Antibody variants against the polyketide synthase PpsA

Our target is a stretch of phthiocerol synthesis polyketide synthase type I, or PpsA, from Cyanophyceae. The site we are looking at is made of helices and their connecting loops, with acidic and aromatic side chains close together.

Here is the target sequence: MNQSTHNPNAIKSYSVEEIEAWLVSQIAEQLSVQPDEIDVKEPLDSYGLDSAQAMMLANKAENFLGFSLSPMLLWHYPTIASLSKRLIEDLEGSESEIFQI

The binder is an antibody Fv, and it starts out like this: VH: EVQLVQSGAEVKKPGASVKVSCKASGYTFTDYRMHWVRQAPGQGLEWIGYIVPLSGYTTYRRKFQGRVTMTADTSTSTVYMELSSLRSEDTAVYYCARGMPEFSSPITLAYWGQGTLVTVSS VL: DVQVTQSPSSLSASVGDRVTITCRSSQSSPLRGLNNRLSWYLHKPGKAPQLLIYEASNRASGVPDRFSGSGSGTDFTLTISSLQPEDFATYYCQQGLSSVATFGQGTKVEIK

Backbone model:
């Protein structure tokens, strides 16, 4: 009998607000500014994230969320608000694909 | 070869709207942002905004906020810019332009369409 | 918003002359590594603009080596080392420091 494969670190239920808060903290750290200086609706290009910082953020987000992320997401979803919505959609889609074949 | 081909010239009356198209070819359409820039007669270049075709994300210079709408159709590799409530000062050549591929140069316009003359006259 | 000012607004020069155009931004990058986010374009009547220089000093593909750019922060320079007849055009600098691009007012280069 196959046991259910639960990874306690694999997938957690997150709200958009939780993803936004986490992204704000990580981006503020990368830029050496206070979190309240980050506007979730401001394009990240205006803060000057470079490719190395985007890669580092993607790696940290991968560890935080438990699935693989492309650094190119920041290019296509250039605000924390738009990125957070996309990440929630990816998390929900990943859960669906796990239960669908 | 990267090509950006725009729709033809338009003549409009004040208060109308205009929708200019820009069909892209020679590259992966969804990998690049598309910008719009205009030049009024006797004036310099003026950036309007951009769209990210993959996500639909848009940003506009503040003076155009509320009057401009950019959309993308990924099935035809075409972006559109609609400008509403036209005034005579909106008479200009409108260009679409594609940025560089690198993340570090997001607003560097390497490829340009041929331009679309929009004339707003009474 | 950033203001970008070119100097001069126009100039006349002969073929073979060295031409220098300056671009000044009202604002420099607050972040390290973004001091060079300035591009130069060539624009002729009836044609689309052409990218010449990006990130202050990098020549775009196919641009002759007589064109060079320099500067950082708020002050940037485009140099044409030996002006050619085809270089008659209006030149624009463009700062892409934020998510908003801002063009200078242009510099018209006229051949004597």
């Amino acid at each position: 009998m196959n046991q259910s494969t639960h990874n306690p670190n694999a997938i957690k239920s997150y709200s958009v607000e939780e993803i936004e808060a986490w992204l704000v903290s990580q981006i503020a750290e990368q830029l050496s500014v206070q979190p309240d200086e980050i506007d979730v609706k401001e394009p990240l290009d205006s803060y000057g994230l470079d490719s190395a910082q985007a890669m580092m953020l993607a790696n940290k987000a991968e560890n935080f969320l438990g699935f693989s992320l492309s650094p190119m997401l920041l290019w296509h979803y250039p605000t924390i608000a738009s990125l957070s919505k996309r990440l929630i959609e990816d998390l929900e889609g990943s859960e669906s694909e796990i239960f669908q074949i | 070869e990267v090509q950006l081909v725009q729709s033809g010239a338009e003549v409009k009356k004040p208060g109308a709207s205009v929708k200019v198209s820009c069909k892209a070819s020679g590259y992966t359409f969804t990998d690049y942002r598309m910008h719009w820039v205009r030049q009024a007669p006797g004036q310099g270049l003026e950036w309007i905004g951009y769209i990210v075709p993959l996500s639909g994300y848009t940003t506009y210079r503040r003076k155009f906020q509320g009057r401009v709408t950019m959309t993308a159709d990924t099935s035809t590799s075409t972006v559109y810019m609609e400008l509403s409530s036209l005034r005579s000062e909106d008479t200009a050549v409108y260009y679409c332009a594609r940025g560089m591929p690198e993340f570090s140069s997001p607003i560097t316009l390497a490829y340009w369409g041929q331009g679309t003359l929009v004339t707003v006259s009474s | 918003d950033v203001q970008v000012t070119q100097s001069p607004s126009s100039l006349s020069a002969s073929v073979g002359d060295r031409v220098t155009i300056t671009c000044r931004s009202s604002q420099s990058s607050p972040l390290r590594g973004l001091n060079n986010r300035l591009s130069w374009y060539l624009h002729k009547p009836g044609k689309a603009p052409q990218l010449l220089i990006y990130e202050a000093s990098n020549r775009a593909s196919g641009v002759p080596d007589r064109f060079s750019g320099s500067g950082s922060g708020t002050d940037f320079t485009l140099t044409i080392s030996s002006l050619q007849p085809e270089d008659f055009a209006t030149y624009y600098c463009q700062q892409g420091l934020s998510s908003v691009a801002t063009f200078g007012q242009g510099t018209k280069v006229e051949i004597k």

Every structure and binding outcome here comes from computation, and none has been measured. Antibody residues carry HC for the heavy chain or LC for the light chain, and unlabelled residues belong to the target. Numbering runs sequentially along each chain.

In the starting model, HC Arg33 forms a salt bridge with Asp45, lies against Trp75 and hydrogen-bonds to its backbone. HC Phe103 and HC Pro106 also meet Trp75. CDR-H2 follows the target from His76 to Thr79, while the light chain covers Pro43 and Ser46 through Gly48. We compare each variant with the template, meaning the best design so far.

We begin with HC p.Phe103Arg together with LC p.Leu31Ile, a variant predicted to bind more weakly. In the template, HC Phe103 in CDR-H3 rests against Leu49, Asp50, Leu74 and Trp75, and LC Leu31 meets Tyr47. The variant cannot be placed reliably. Putting a charge against a largely nonpolar patch may be costly, but we cannot separate the two mutations.

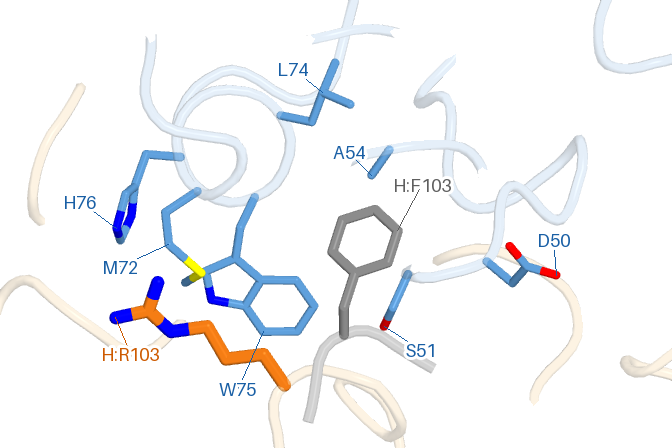
HC p.Phe103Arg is overlaid on the template's pose near Asp50, Leu74 and Trp75, with the old side chain gray, the new one orange and target residues blue. Dashes in these pictures mark polar contacts in a single prediction; the text goes by what most predictions agree on, which may be fewer bonds.

With HC p.Arg33Lys, in CDR-H1, predicted binding is weaker. Arginine engages both Asp45 and Trp75, and we have no dependable structure for lysine. The charge is preserved, so I infer that the reach and hydrogen bonding of arginine's flat guanidinium group matter too.

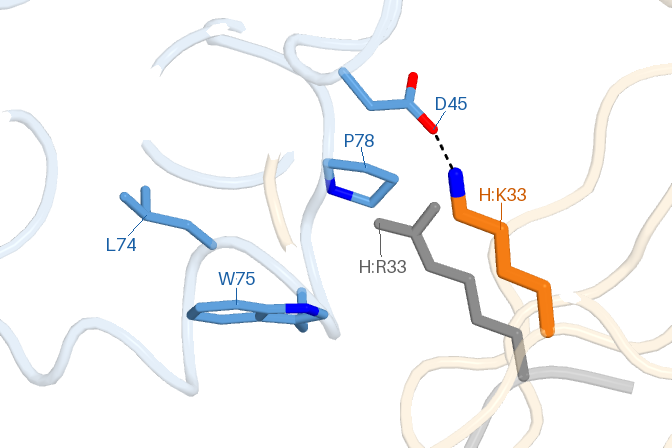
HC p.Arg33Lys is shown with Asp45, Leu74, Trp75 and Pro78.

Moving to CDR-H2, we combine HC p.Ser55Tyr and HC p.Tyr57Pro, and the pair is predicted to bind more weakly. The serine hydrogen-bonds to the His76 backbone and touches Tyr77, while the original tyrosine covers Pro78 and Thr79. The new arrangement is uncertain. Either extra bulk at the first position or a backbone-constraining proline at the second could disturb this loop.

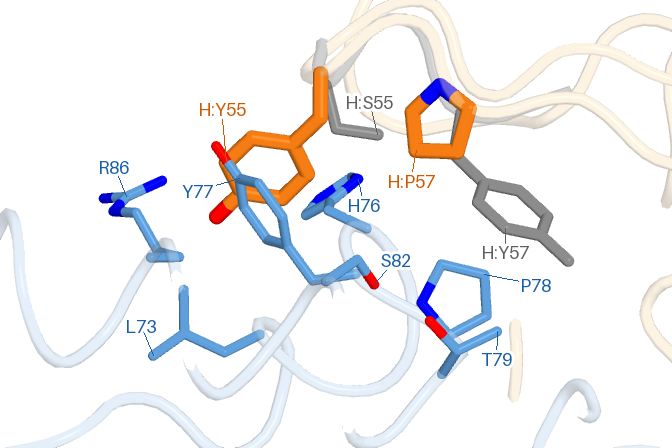
HC p.Ser55Tyr and HC p.Tyr57Pro are overlaid on the template's pose beside His76, Tyr77, Pro78 and Thr79.

Pairing HC p.Phe103His with LC p.Ser99Glu also weakens predicted binding. Histidine brings a more polar ring to the position facing Leu74 and Trp75, and glutamate adds charge where the CDR-L3 serine touches Pro43. Without a trustworthy model of the complex, either remains a possible cause.

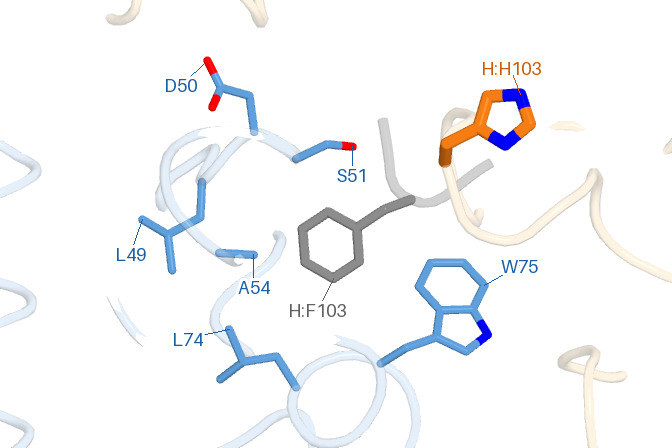
HC p.Phe103His is superimposed on the template's pose near Leu49, Asp50, Leu74 and Trp75.

Now take LC p.Leu31Phe, in CDR-L1. This variant is predicted to bind more tightly. The old side chain reaches only Tyr47, whereas phenylalanine keeps that contact and extends to the target's own Leu31 and Val33. The larger ring appears to cover a hydrophobic patch more fully. We carry this mutation forward in the new template.

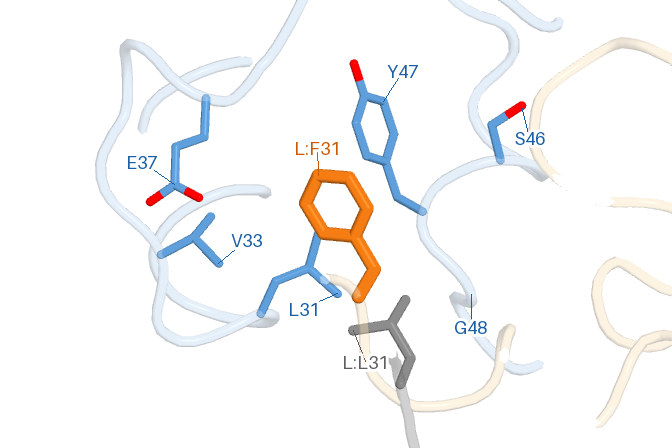
LC p.Leu31Phe appears with target residues Leu31, Val33 and Tyr47.

On that background, HC p.Phe103Val is expected to bind more weakly. Phenylalanine in this template sits against Ala54, Leu74 and Trp75, but valine only grazes Ala54 and Trp75. Being hydrophobic seems insufficient here if the side chain is too short to reach the surface.

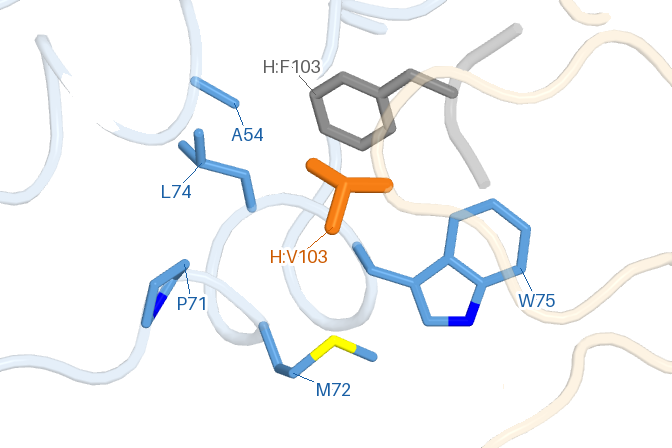
HC p.Phe103Val is shown near Ala54, Leu74 and Trp75, with the template laid onto the variant's pose.

We return to HC p.Arg33Lys, and against the current template it is predicted to bind far more weakly. Arginine supplies the salt bridge to Asp45, and once again the lysine variant has no well-defined placement. A substitution we usually call conservative can be costly, presumably because a salt bridge depends on geometry as well as charge.

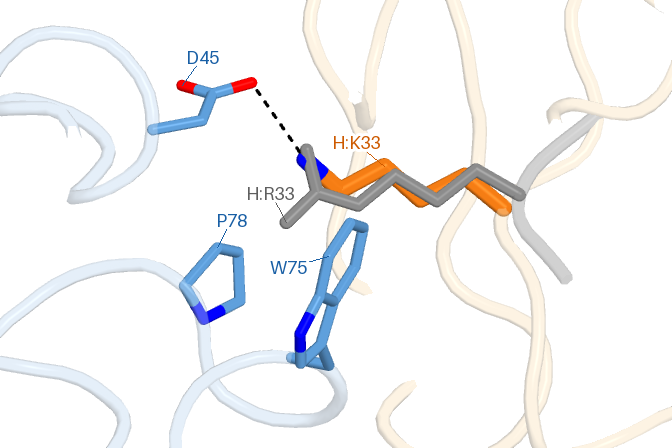
HC p.Arg33Lys is drawn beside Asp45, Trp75 and Pro78.

At the same position, HC p.Arg33Leu gives a large drop in predicted binding. Leucine has neither the charge nor the side-chain hydrogen-bond donors to replace arginine opposite Asp45. That is a likely explanation, although the model leaves leucine's own contacts unresolved.

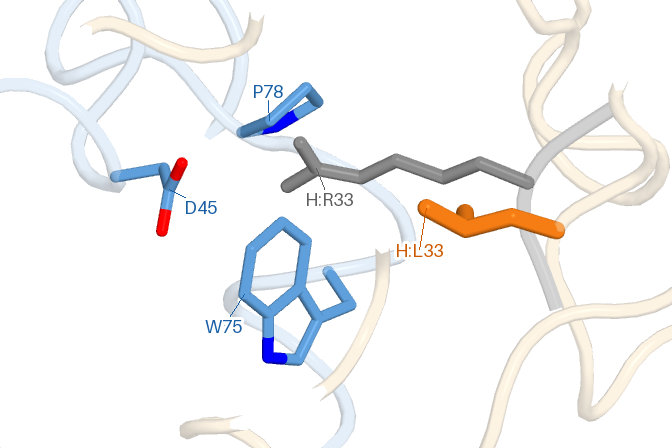
HC p.Arg33Leu is drawn beside Asp45, Trp75 and Pro78.

Next is HC p.Ser55Val, which is predicted to bind much more weakly. Serine nestles against His76 and Tyr77 and hydrogen-bonds to the His76 backbone. No reliable complex emerges with valine, but a branched, nonpolar side chain cannot make that bond, and I suspect the missing hydroxyl contributes.

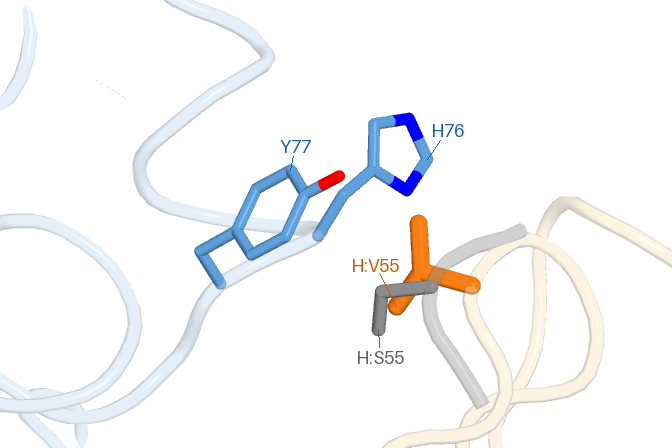
HC p.Ser55Val appears alongside His76 and Tyr77.

Nearby, HC p.Val52Phe makes computed binding far weaker. Valine rests on His76, and where phenylalanine would settle is unclear. There may simply be too little room for a large ring between this loop and the target.

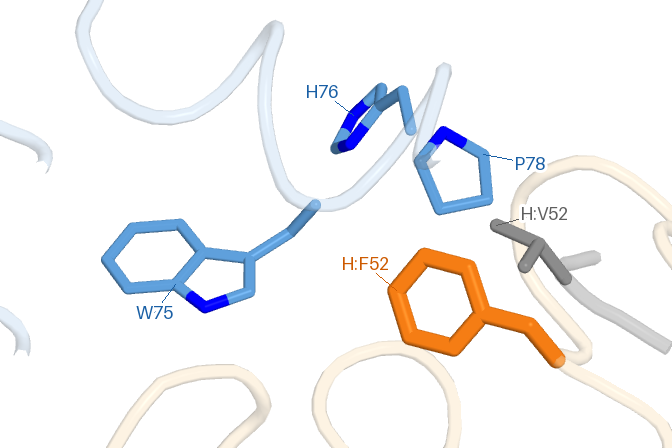
HC p.Val52Phe is shown with Trp75, His76 and Pro78.

Back in CDR-H3, HC p.Pro106His leaves predicted binding about the same. Proline touches Asp45, and histidine keeps that contact, adds a hydrogen bond to it and reaches Trp75. Elsewhere, HC Phe103 gains Asp45 but loses Ala54, and LC Arg37 gives up a hydrogen bond to the Asp45 backbone. The gains and losses may cancel, and the template keeps its proline.

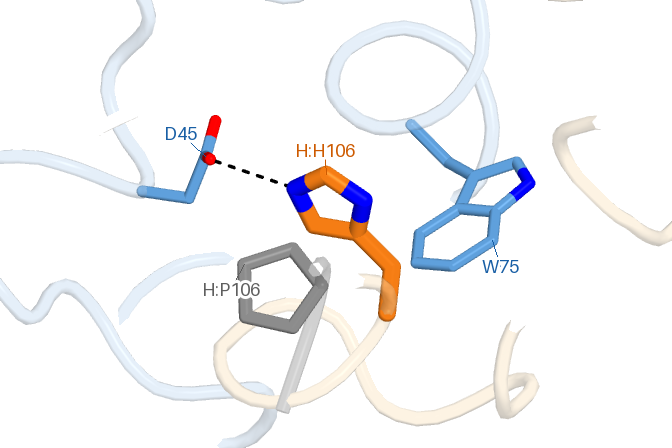
HC p.Pro106His is shown next to Asp45 and Trp75.

In the same loop, HC p.Glu102Ser is predicted to bind more tightly. Both glutamate and serine merely brush Trp75, so the contacts do not explain the difference. The serine joins LC Phe31 in the template.

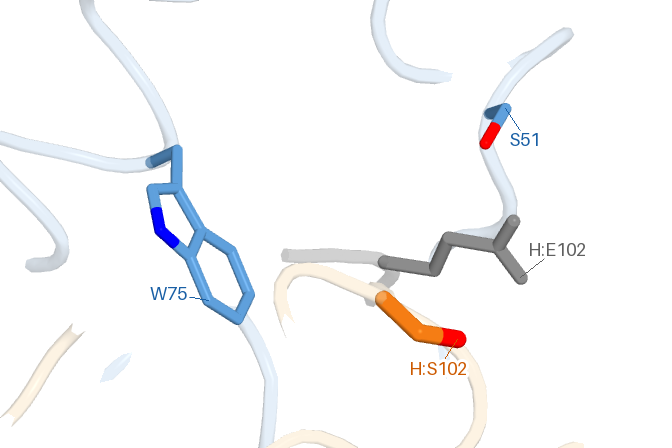
HC p.Glu102Ser appears with Ser51 and Trp75.

With HC p.Arg33Tyr, the antibody is expected to bind more weakly. Like arginine in this template, tyrosine lies against Trp75 and hydrogen-bonds to its backbone, but it cannot form the salt bridge with Asp45. LC Arg37 picks up a bridge to that aspartate, while LC Phe31 loses touch with target Leu31. Apparently a charge supplied from elsewhere does not make up for these losses.

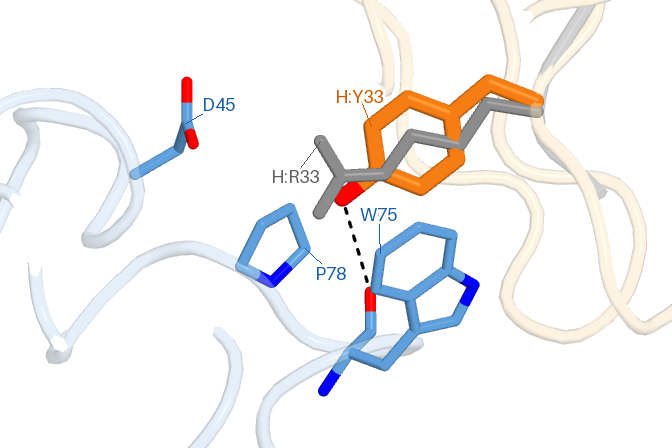
HC p.Arg33Tyr is seen with Asp45, Trp75 and Pro78.

Now we combine HC p.Ile107His in CDR-H3 with LC p.Gly96Ser in CDR-L3, and predicted binding is tighter. Neither original residue has a steady contact with the target. The new histidine leans on Asp45, the new serine still makes no lasting contact, and HC Phe103 gains Ser51. A polar ring plausibly suits the aspartate's surroundings, but the serine could help indirectly by shaping its loop. The credit belongs to the pair, and both enter the template.

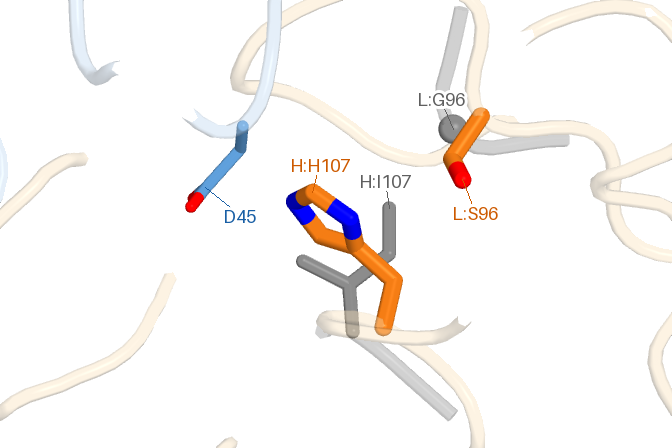
HC p.Ile107His and LC p.Gly96Ser are shown with Asp45.

The variant HC p.Phe103Met is predicted to bind more weakly. Phenylalanine by now spans Asp50, Ser51, Ala54, Leu74 and Trp75, of which methionine retains only Trp75. HC His107 also loses Asp45, although HC Asp31 gains a backbone hydrogen bond to Trp75. A flexible chain seems a poor substitute for the broad face of a ring.

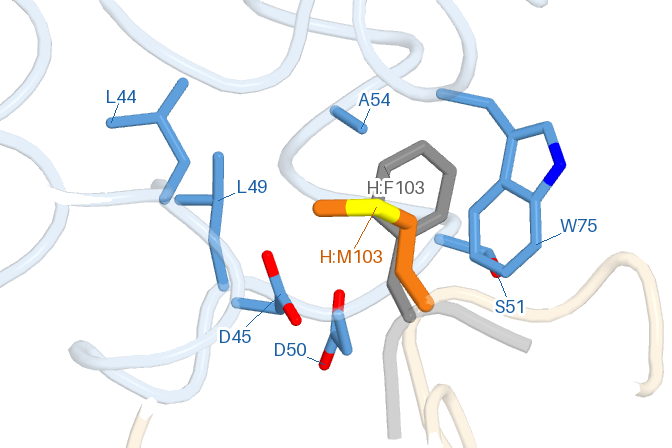
HC p.Phe103Met is drawn among Asp45, Asp50, Ser51, Ala54 and Trp75.

The reversal HC p.Ser102Glu leaves computed binding essentially unchanged. Serine only skims Trp75, while the restored glutamate now hydrogen-bonds to Ser51. That bond might be why serine's earlier advantage does not reappear, which suggests that the preference here depends on the surrounding residues. The template stays with serine.

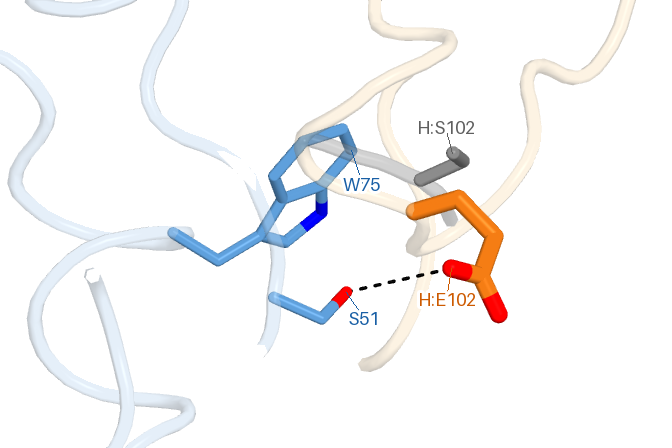
HC p.Ser102Glu appears with Ser51 and Trp75.

Together, HC p.Val52Ile and HC p.Ser55Ile give a variant predicted to bind more weakly. HC Ile52 meets Pro78 in place of His76. HC Ile55 keeps Tyr77 and reaches Ser82, but lacks serine's bond to the His76 backbone. The effects spread: HC Arg33 loses its hydrogen bond to Trp75, HC Tyr50 loses its bond to Asp45, and HC Tyr57 leaves Pro78. New hydrogen bonds from HC Asp31 to Trp75 and His76, and a contact between HC Phe103 and Asp45, apparently do not compensate. The added bulk may shift the interface, though we cannot assign that to either mutation alone.

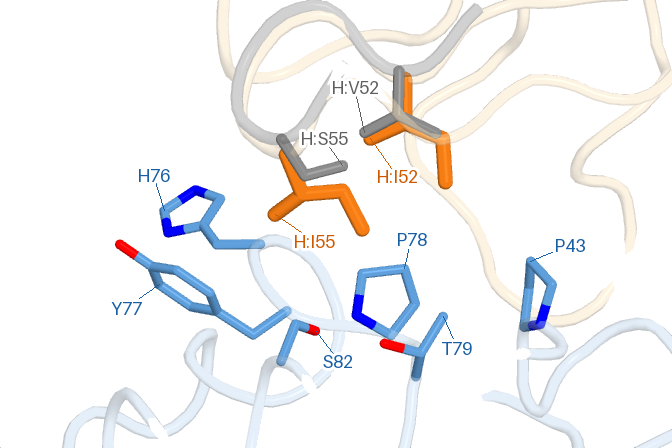
HC p.Val52Ile and HC p.Ser55Ile are shown near His76, Tyr77, Pro78 and Ser82, with the template laid onto the variant's pose.

For HC p.Pro106Lys, the prediction is much weaker binding. Proline fits against Asp45 and Trp75, and the lysine variant yields no credible arrangement. You might expect a positive charge to be welcome near an aspartate. Since histidine is tolerated here in an earlier template, perhaps this spot accommodates a compact ring better than a long, flexible, charged chain.

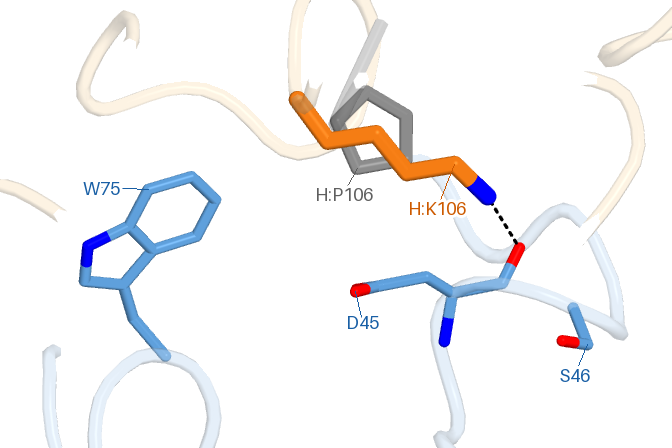
HC p.Pro106Lys is shown beside Asp45, Ser46 and Trp75.

The highest-ranked design therefore carries LC p.Leu31Phe, LC p.Gly96Ser, HC p.Glu102Ser and HC p.Ile107His. It is predicted to bind far more tightly than the starting antibody, with moderate confidence in the modelled interface.

Here is its sequence: VH: EVQLVQSGAEVKKPGASVKVSCKASGYTFTDYRMHWVRQAPGQGLEWIGYIVPLSGYTTYRRKFQGRVTMTADTSTSTVYMELSSLRSEDTAVYYCARGMPSFSSPHTLAYWGQGTLVTVSS VL: DVQVTQSPSSLSASVGDRVTITCRSSQSSPFRGLNNRLSWYLHKPGKAPQLLIYEASNRASGVPDRFSGSGSGTDFTLTISSLQPEDFATYYCQQSLSSVATFGQGTKVEIK

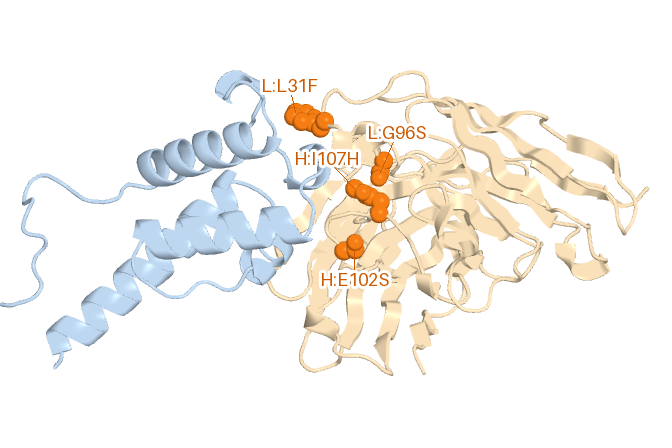
The whole complex has the target in pale blue and the antibody in pale orange, with side chains that differ from the start as orange spheres.

So what does this target want from a binder? The predictions favor an interface centered on Asp45 and Trp75. HC Arg33 engages both and outranks lysine, leucine and tyrosine. HC Phe103 provides a broad, nonpolar ring against Trp75 and its neighbors, which valine and methionine do not match. At HC position 106, either proline or histidine serves.

Around that center, the predictions favor compact HC Val52 against His76, small HC Ser55 with its hydroxyl on the target backbone, and aromatic LC Phe31 over target Leu31, Val33 and Tyr47. HC His107 and LC Ser96 are favored as a pair, while the benefit of HC Ser102 depends on context. The changes to avoid, by these models, are adding bulk where CDR-H2 meets His76, giving up the phenyl ring beside Trp75, and assuming that any positive charge near Asp45 will do.